A phenylalanine in a surface loop is the landmark of this site on a Listeria DNA-binding protein of the MmcQ/YjbR family. Its aromatic ring gives our binder, a helical protein of 69 residues, something greasy to settle against. Nothing here comes from a binding experiment: every structure and every effect is a prediction.

Target: MNYEQTLQEKVALCLTLQGAKETFPFDNKMHALTIGGKIFALIHMYHGDLFVSVKCQPEKIDQLRDEYQSIIPGYHLNKKHWITLVINEKYDVEPKIEMALIQNSYQLIFDKLPKKAQYTVKFSTND

Starting binder: MSESEKIVKEIIKIIKENDGDEKELKRKLEKELRKAAKMENLEEILKQVPPVSDKLDILAEVLEKIKNE

Structure prediction before any mutation:
């Protein structure tokens, strides 16, 4: 697996979402994907694995972790609200489910933005 | 205690005391993180705070605000 290419593919996938922006709040290795200044995905390498962290409804987390070995509690995040997708040779999350988890995180973050920020996100360009 | 350890302790205290008030938490974190940035200790601090606070997202959002000012 080419992890740099895979990382860029996950970033590109997130950037297809309306108003999404890529930032690097710590260094050039942790990719923060935001709408309205709020993070809906964190993407980085950790000990040779690609980590993609997304927000999730607390009531869905146990089932997701039971179904997918690649889903763990959010890495350095509130574990009631975040999950981490561990992408390596054993990655077991189907592309449709992965995209749905990313879209769900985006929607959870969007719904809690102030109305002005929601408007800005809806009518911004992804640049 | 090193200066970075003092800043980490203060940041953890701020997180603990302002749990449930994200606006106030971010305001107080911004103050401390600006101090750390001036001292070039930011990277070391950011290795120590997320593992014990589970606030990687909040820290990231505050840092991005500082960077864009």
């Amino acid at each position: 697996m080419n992890y740099e290419q895979t990382l860029q593919e996950k970033v590109a996938l997130c950037l297809t979402l309306q108003g999404a922006k890529e930032t690097f709040p710590f260094d050039n290795k942790m990719h923060a994907l935001t709408i309205g200044g709020k993070i809906f995905a964190l993407i980085h390498m950790y000990h040779g694995d690609l980590f993609v962290s997304v927000k999730c409804q607390p009531e869905k987390i146990d089932q997701l972790r039971d179904e997918y070995q690649s889903i763990i509690p959010g890495y350095h995040l509130n574990k009631k609200h975040w999950i981490t997708l561990v992408i390596n040779e054993k990655y077991d999350v189907e592309p449709k489910i992965e995209m749905a988890l990313i879209q769900n995180s985006y929607q959870l973050i969007f719904d809690k933005l102030p109305k002005k920020a929601q408007y800005t996100v809806k009518f911004s360009t992804n640049d | 205690m090193s200066e970075s350890e003092k800043i980490v302790k203060e940041i953890i205290k701020i997180i603990k005391e302002n749990d449930g008030d994200e606006k106030e938490l971010k305001r107080k974190l911004e103050k401390e993180l600006r101090k750390a940035a001036k001292m070039e200790n930011l990277e070391e601090i950011l290795k120590q705070v997320p593992p014990v606070s589970d606030k990687l997202d909040i820290l990231a959002e505050v840092l991005e605000k500082i960077k864009n000012e």

That ring is the target's Phe26. The binder lays its fourth helix across it, while reaching the target's His76 loop on one side and the strand carrying Lys38 and Ile39 on the other. Each mutant is built from, and compared with, the best binder so far, which we'll call the working design.

We begin with Glu22→Asn/Asp57→Glu/Leu63→Tyr. The binder's Glu22 forms a salt bridge with the target's Lys38, Asp57 rests on the target's Leu77 and Trp82, and Leu63 on its Pro25 and Phe26. The predicted binding outlook is strongly negative. No reliable binding arrangement emerges. Lost charge pairing or added bulk could be responsible, but the swaps can't be separated.

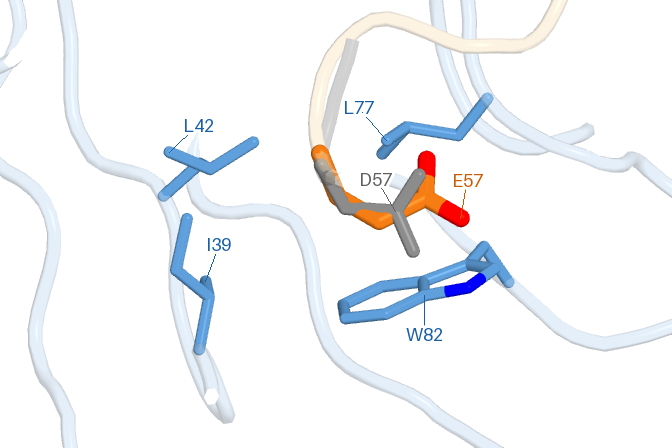
Asp57→Glu near the target's Leu77 and Trp82, with the old side chain gray, the new one orange and target residues blue. Here and below, any dashes link polar atoms that lie close in one sampled model; a bond that most other predictions lack is treated as absent in the text.

In Leu46→Phe/Ala60→Met/Glu61→Asn, the original Leu46 touches the target's Phe26, and Ala60 touches its Pro25 and Phe26. Glu61 pairs with the target's Lys38, packs against it and Ile39, and hydrogen-bonds to the Ile39 backbone. This mutant is predicted to grip the target worse. Phe46 keeps its contact and Met60 reaches further, to the target's Met30 and Ile39, but Asn61 retains only the Ile39 packing. The binder's Glu22 also loses its salt bridge, and Leu56 and Leu59 leave the ring. The extra reach apparently can't repay those losses.

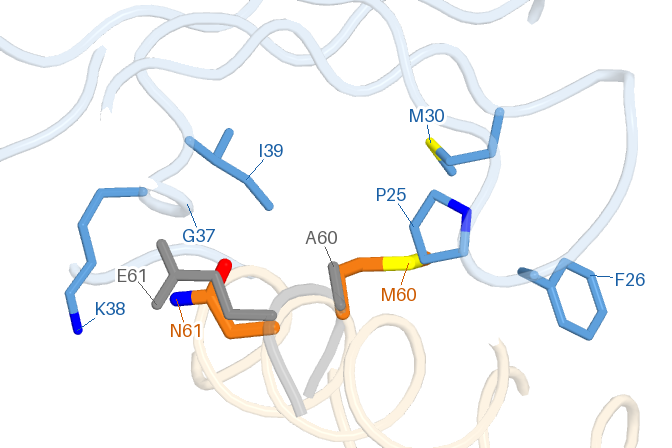
Ala60→Met and Glu61→Asn beside the target's Pro25, Phe26, Lys38 and Ile39.

Leu56→Tyr/Leu59→Val/Glu61→Lys alters the Lys38 partner Glu61 and both leucines just mentioned. Besides Phe26, the binder's Leu56 contacts the target's Met30, Leu42, His76 and Leu77, and shares a backbone hydrogen bond with His76. Predicted affinity is sharply reduced. The complex has no dependable geometry. Putting one lysine opposite another is a plausible cause, as is crowding by tyrosine.

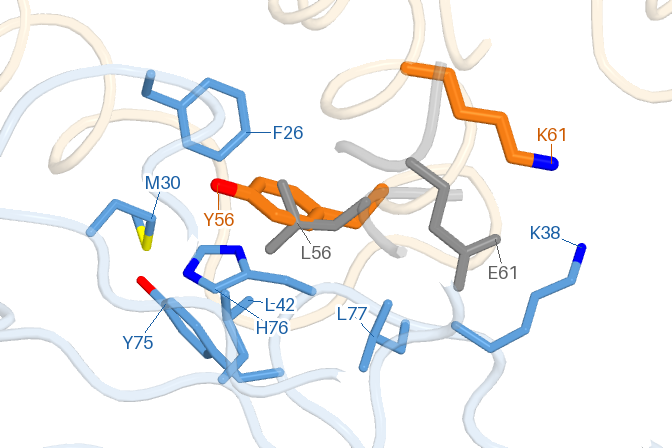
Leu56→Tyr and Glu61→Lys with the target's Phe26, Met30, Lys38 and His76.

Asp57→Gln/Ala60→Met/Leu63→Val changes the binder's contact with the target's Leu77 and Trp82, plus two residues lying over Pro25 and Phe26. The expected consequence for complex formation is a large loss. The binder's placement becomes uncertain. Met60 still allowed docking earlier, so it is unlikely to be the whole explanation.

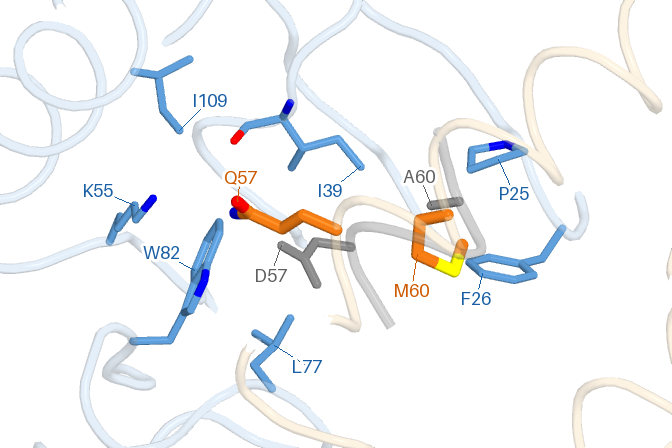
Ala60→Met and Asp57→Gln, overlaid on the earlier pose, near the target's Phe26, Leu77 and Trp82.

With Pro51→Ala/Ala60→Ser/Glu61→Asn, we replace a loop proline that leans on the target's His76, the alanine over its Phe26 and the glutamate at its Lys38. The computed outlook for binding is very poor. No convincing complex forms. A looser loop, a hydroxyl on a greasy patch and a missing charge might each contribute.

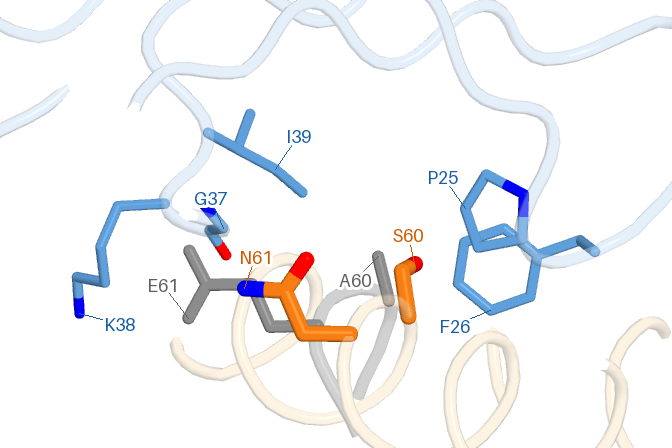
Glu61→Asn and Ala60→Ser, overlaid on the earlier pose, by the target's Pro25, Phe26 and Lys38.

Glu22→Leu is a single swap of a residue whose one interaction is the salt bridge to the target's Lys38. The modelled grip is much worse. The binder no longer docks with any certainty, and this time the cause is isolated. An acid probably matters here because it offsets the target's lysine, which also has the binder's own positive Lys26 close by.

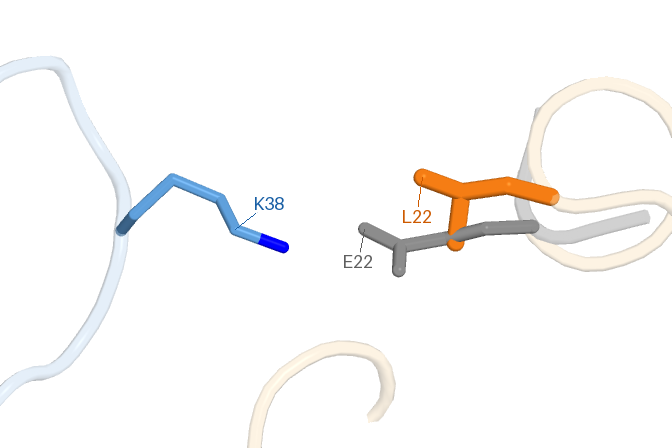
Glu22→Leu, overlaid on the earlier pose, opposite the target's Lys38.

Next comes Glu43→Arg/Leu46→Tyr/Leu56→Pro. Glu43 only grazes the target's Asp27, Leu46 sits on its Phe26, and Leu56 bridges that ring and the His76 loop. Affinity is predicted to fall steeply. There is no trustworthy pose to inspect. Proline is a natural suspect, since it lacks both leucine's reach and a backbone NH for hydrogen bonding, though it doesn't act alone.

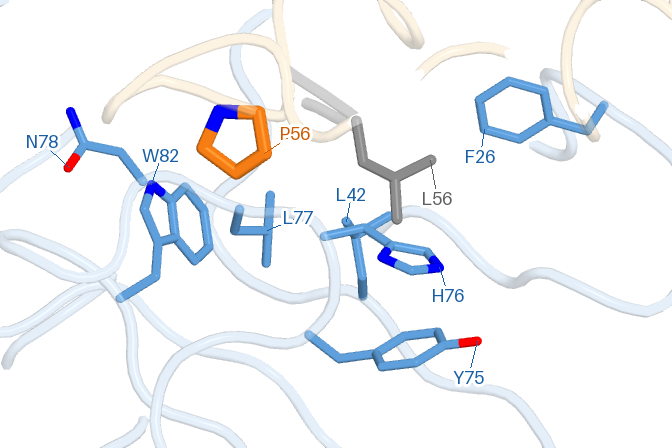
Leu56→Pro, overlaid on the earlier pose, among the target's Phe26, Leu42, His76 and Leu77.

Pro50→Leu replaces a proline in the third helix that rests against the target's His76. For complex formation, the prediction is a large gain. Leu50 lies against the target's Phe26 instead, while the binder's Ser53 gains a backbone hydrogen bond to His76 and Ala60 reaches Ile39. Asp54 gives up its contacts with the target's His76 and Lys79, and Leu56 lets go of Leu77. Leucine likely covers the ring better, and removing proline may let the neighboring backbone relax. This becomes the working design.

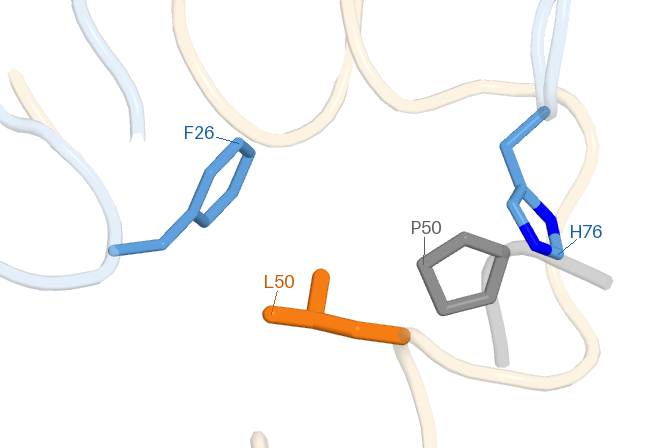
Pro50→Leu with the target's Phe26 and His76.

Glu22→Pro/Lys26→Arg/Asp57→Leu takes on the two binder residues near the target's Lys38, along with the aspartate on its Leu77 and Trp82. The binding forecast is strongly unfavorable. The chains find no well-defined fit. Removing the acid while keeping the nearby positive charge echoes Glu22→Leu, and proline may also disturb the helix.

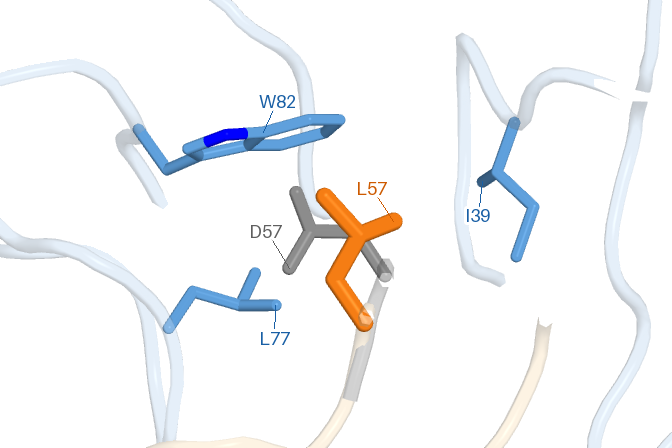
Asp57→Leu near the target's Ile39, Leu77 and Trp82.

In Leu50→Arg/Asp54→Gly/Lys67→Gln, the outgoing leucine covers the target's Phe26, Asp54 bonds backbone to backbone with its Asn78, and Lys67 hydrogen-bonds to its backbone at Phe24 and Pro25. This binder is expected to hold the target far less well. Its position can't be pinned down. Undoing the helpful leucine may be enough, though glycine could also slacken the loop.

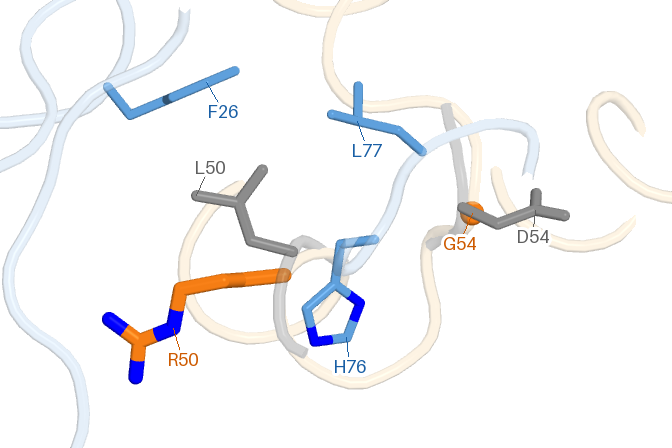
Leu50→Arg and Asp54→Gly, overlaid on the earlier pose, by the target's Phe26, His76 and Leu77.

Leu63→Trp enlarges another residue lying on the target's Phe26. Computed affinity drops a long way. No credible docking remains. Tryptophan is probably too big for the space. Mutants carrying tyrosine or the smaller valine here also fared badly, so leucine's particular shape may matter, although those included other swaps.

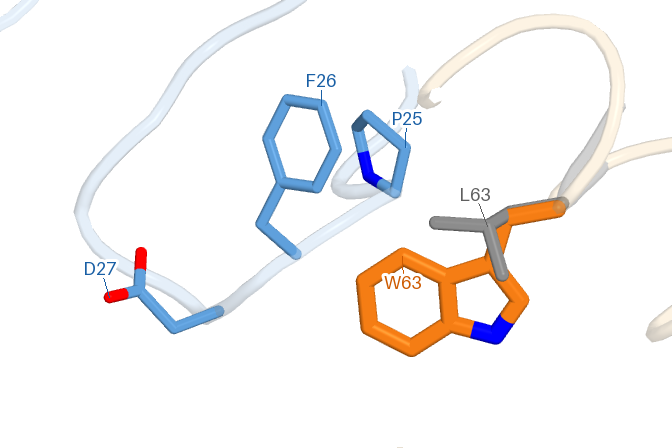
Leu63→Trp, overlaid on the earlier pose, beside the target's Pro25, Phe26 and Asp27.

Glu40→Gly/Glu43→Lys/Leu56→Met changes two glutamates with no lasting target contact and the leucine now touching the target's Phe26, Leu42 and His76. The predicted effect on complex formation is a gain. Met56 keeps those contacts and the backbone bond to His76, and adds the target's Met30. The binder's Glu61 regains its hold on Ile39 as Ala60 releases it. Flexible methionine may fit this hollow better, but Gly40 and Lys43, still clear of the target, could help indirectly. All three swaps join the working design.

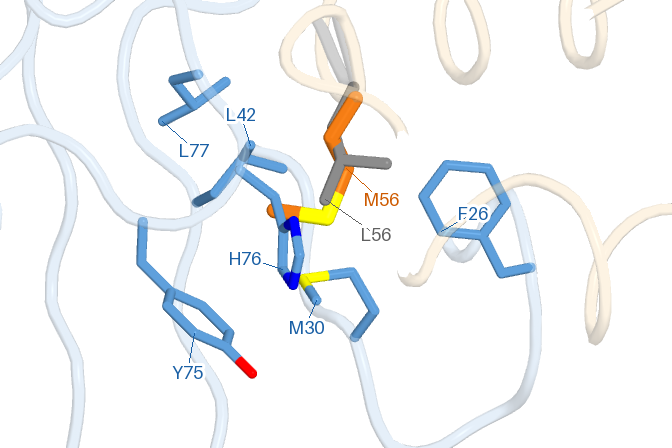
Leu56→Met among the target's Phe26, Met30, Leu42 and His76.

For Asn18→Asp/Ser53→Thr/Glu64→Leu, the old Asn18 makes no consistent contact, Ser53 has its backbone bond to the target's His76, and Glu64 lies on the target's Thr23 and Pro25. The predicted binding outlook is positive. Each new residue has the same partners as its predecessor, so contacts alone don't explain it. Leucine may suit that uncharged patch better than glutamate, but can't be credited separately. We carry all three forward.

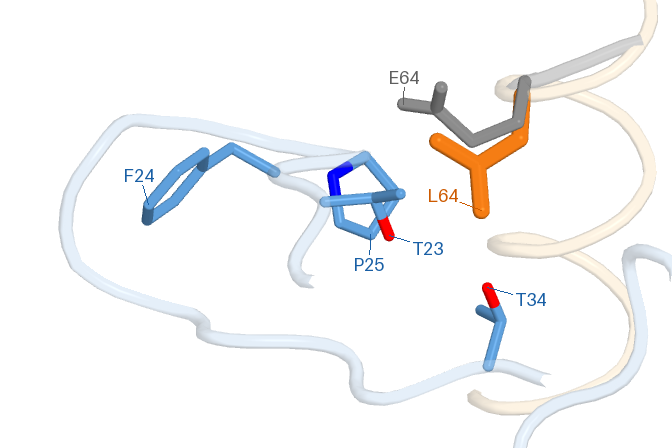
Glu64→Leu next to the target's Thr23 and Pro25.

Met56→Arg revisits the residue nestled against the target's Phe26, Met30 and His76. The predicted grip is about the same. Arg56 loses Met30 but keeps the other two, including the backbone bond. The binder's Asp54 and Lys55 pick up contacts with His76, while Leu50 loses a hydrogen bond to it. Arginine's long, flexible stem can presumably stand in for methionine. The working design keeps Met56.

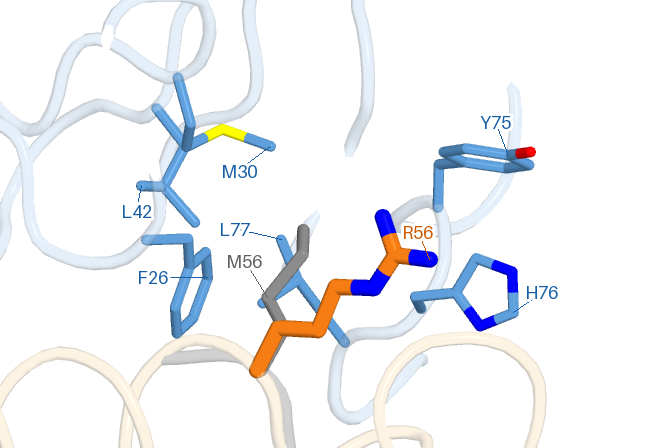
Met56→Arg with the target's Phe26, Met30 and His76.

Thr53→His alters the loop residue that makes a backbone hydrogen bond to the target's His76. Modelled affinity is greatly reduced. His53 only brushes that histidine, and both its own hydrogen bond and Leu50's disappear. New contacts from the binder's Asp54 and Lys55 to His76, and Met56 to the target's Leu77, don't compensate. Since serine and threonine both support the bond, this loop seems to need a small side chain, perhaps one with a hydroxyl.

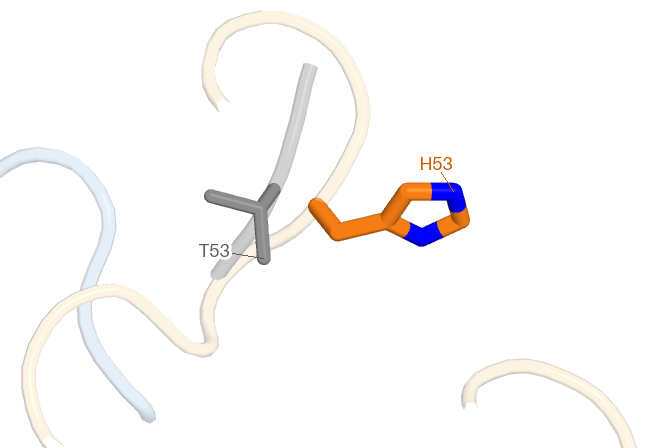
Close-up of Thr53→His, with no target residue near enough to be drawn.

In Lys55→Leu/Asp57→Asn/Leu59→Met, the lysine skims the target's His76, the aspartate rests on its Leu77 and Trp82, and the leucine on its Phe26. The computed result for complex formation is a loss. The replacements touch the same residues as before, leaving no clear structural explanation, and the working design stands.

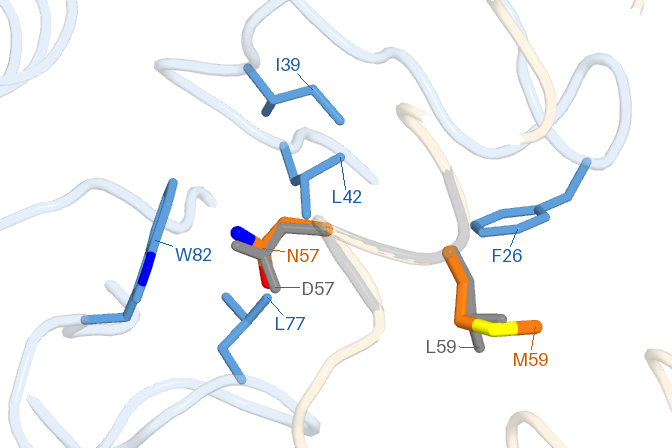
Asp57→Asn and Leu59→Met near the target's Phe26, Leu77 and Trp82.

Glu22→Gln/Leu50→Tyr/Asp54→Met replaces the acid paired with the target's Lys38, the leucine engaging its Phe26 and His76, and the aspartate bonded to its Asn78 backbone. The expected outlook for binding is decidedly negative. Gln22 scarcely reaches Lys38, and Tyr50 abandons both partners for the target's Met30. Met54 keeps the backbone bond and adds packing on the target's His76 and Lys79, with further gains at binder positions 55 and 56. Losing the salt bridge and the cover on the ring probably outweighs them.

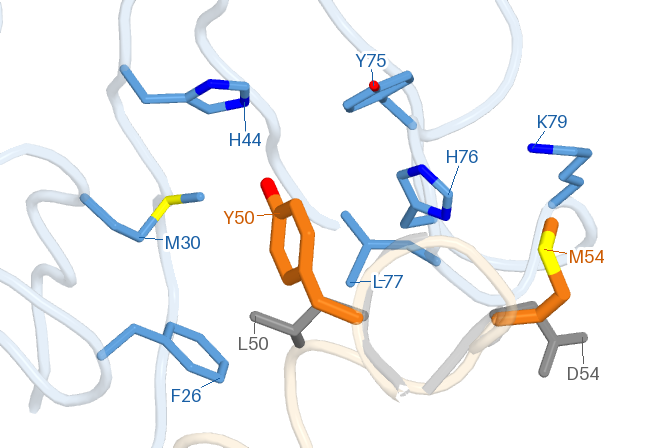
Asp54→Met and Leu50→Tyr with the target's Phe26, Met30, His76 and Lys79.

The best binder overall carries Asn18→Asp/Glu40→Gly/Glu43→Lys/Pro50→Leu/Ser53→Thr/Leu56→Met/Glu64→Leu. It is predicted to bind far better than the starting design, with a confidently modelled interface.

Final binder: MSESEKIVKEIIKIIKEDDGDEKELKRKLEKELRKAAKMGNLKEILKQVLPVTDKMDILAEVLLKIKNE

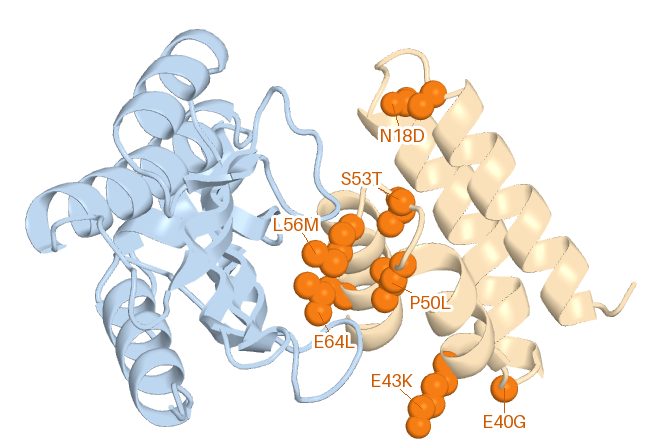
The final complex, with the target pale blue, the binder pale orange and the side chains that differ from the start as orange spheres.

So what does this target want? The predictions favor surrounding its Phe26 with aliphatic side chains: leucines at binder positions 50, 59 and 63, and a small alanine at 60. Leu50 has the clearest support from a single swap. Position 56 suits a long, flexible residue, with methionine and arginine about equal, and Leu64 on the target's Thr23 and Pro25 belongs to a favorable combination.

Around that center, the predictions favor glutamates at binder positions 22 and 61 facing the target's Lys38, and serine or threonine at 53 beside its His76. The binder's Asp54 and Lys67 hydrogen-bond to the target's backbone, and Asp57 rests on its Leu77 and Trp82. No mutant replacing those three came out ahead, though none was changed alone. The things to avoid are removing the acid at 22, putting histidine at 53, and crowding the target's phenylalanine with large aromatics, above all tryptophan at 63.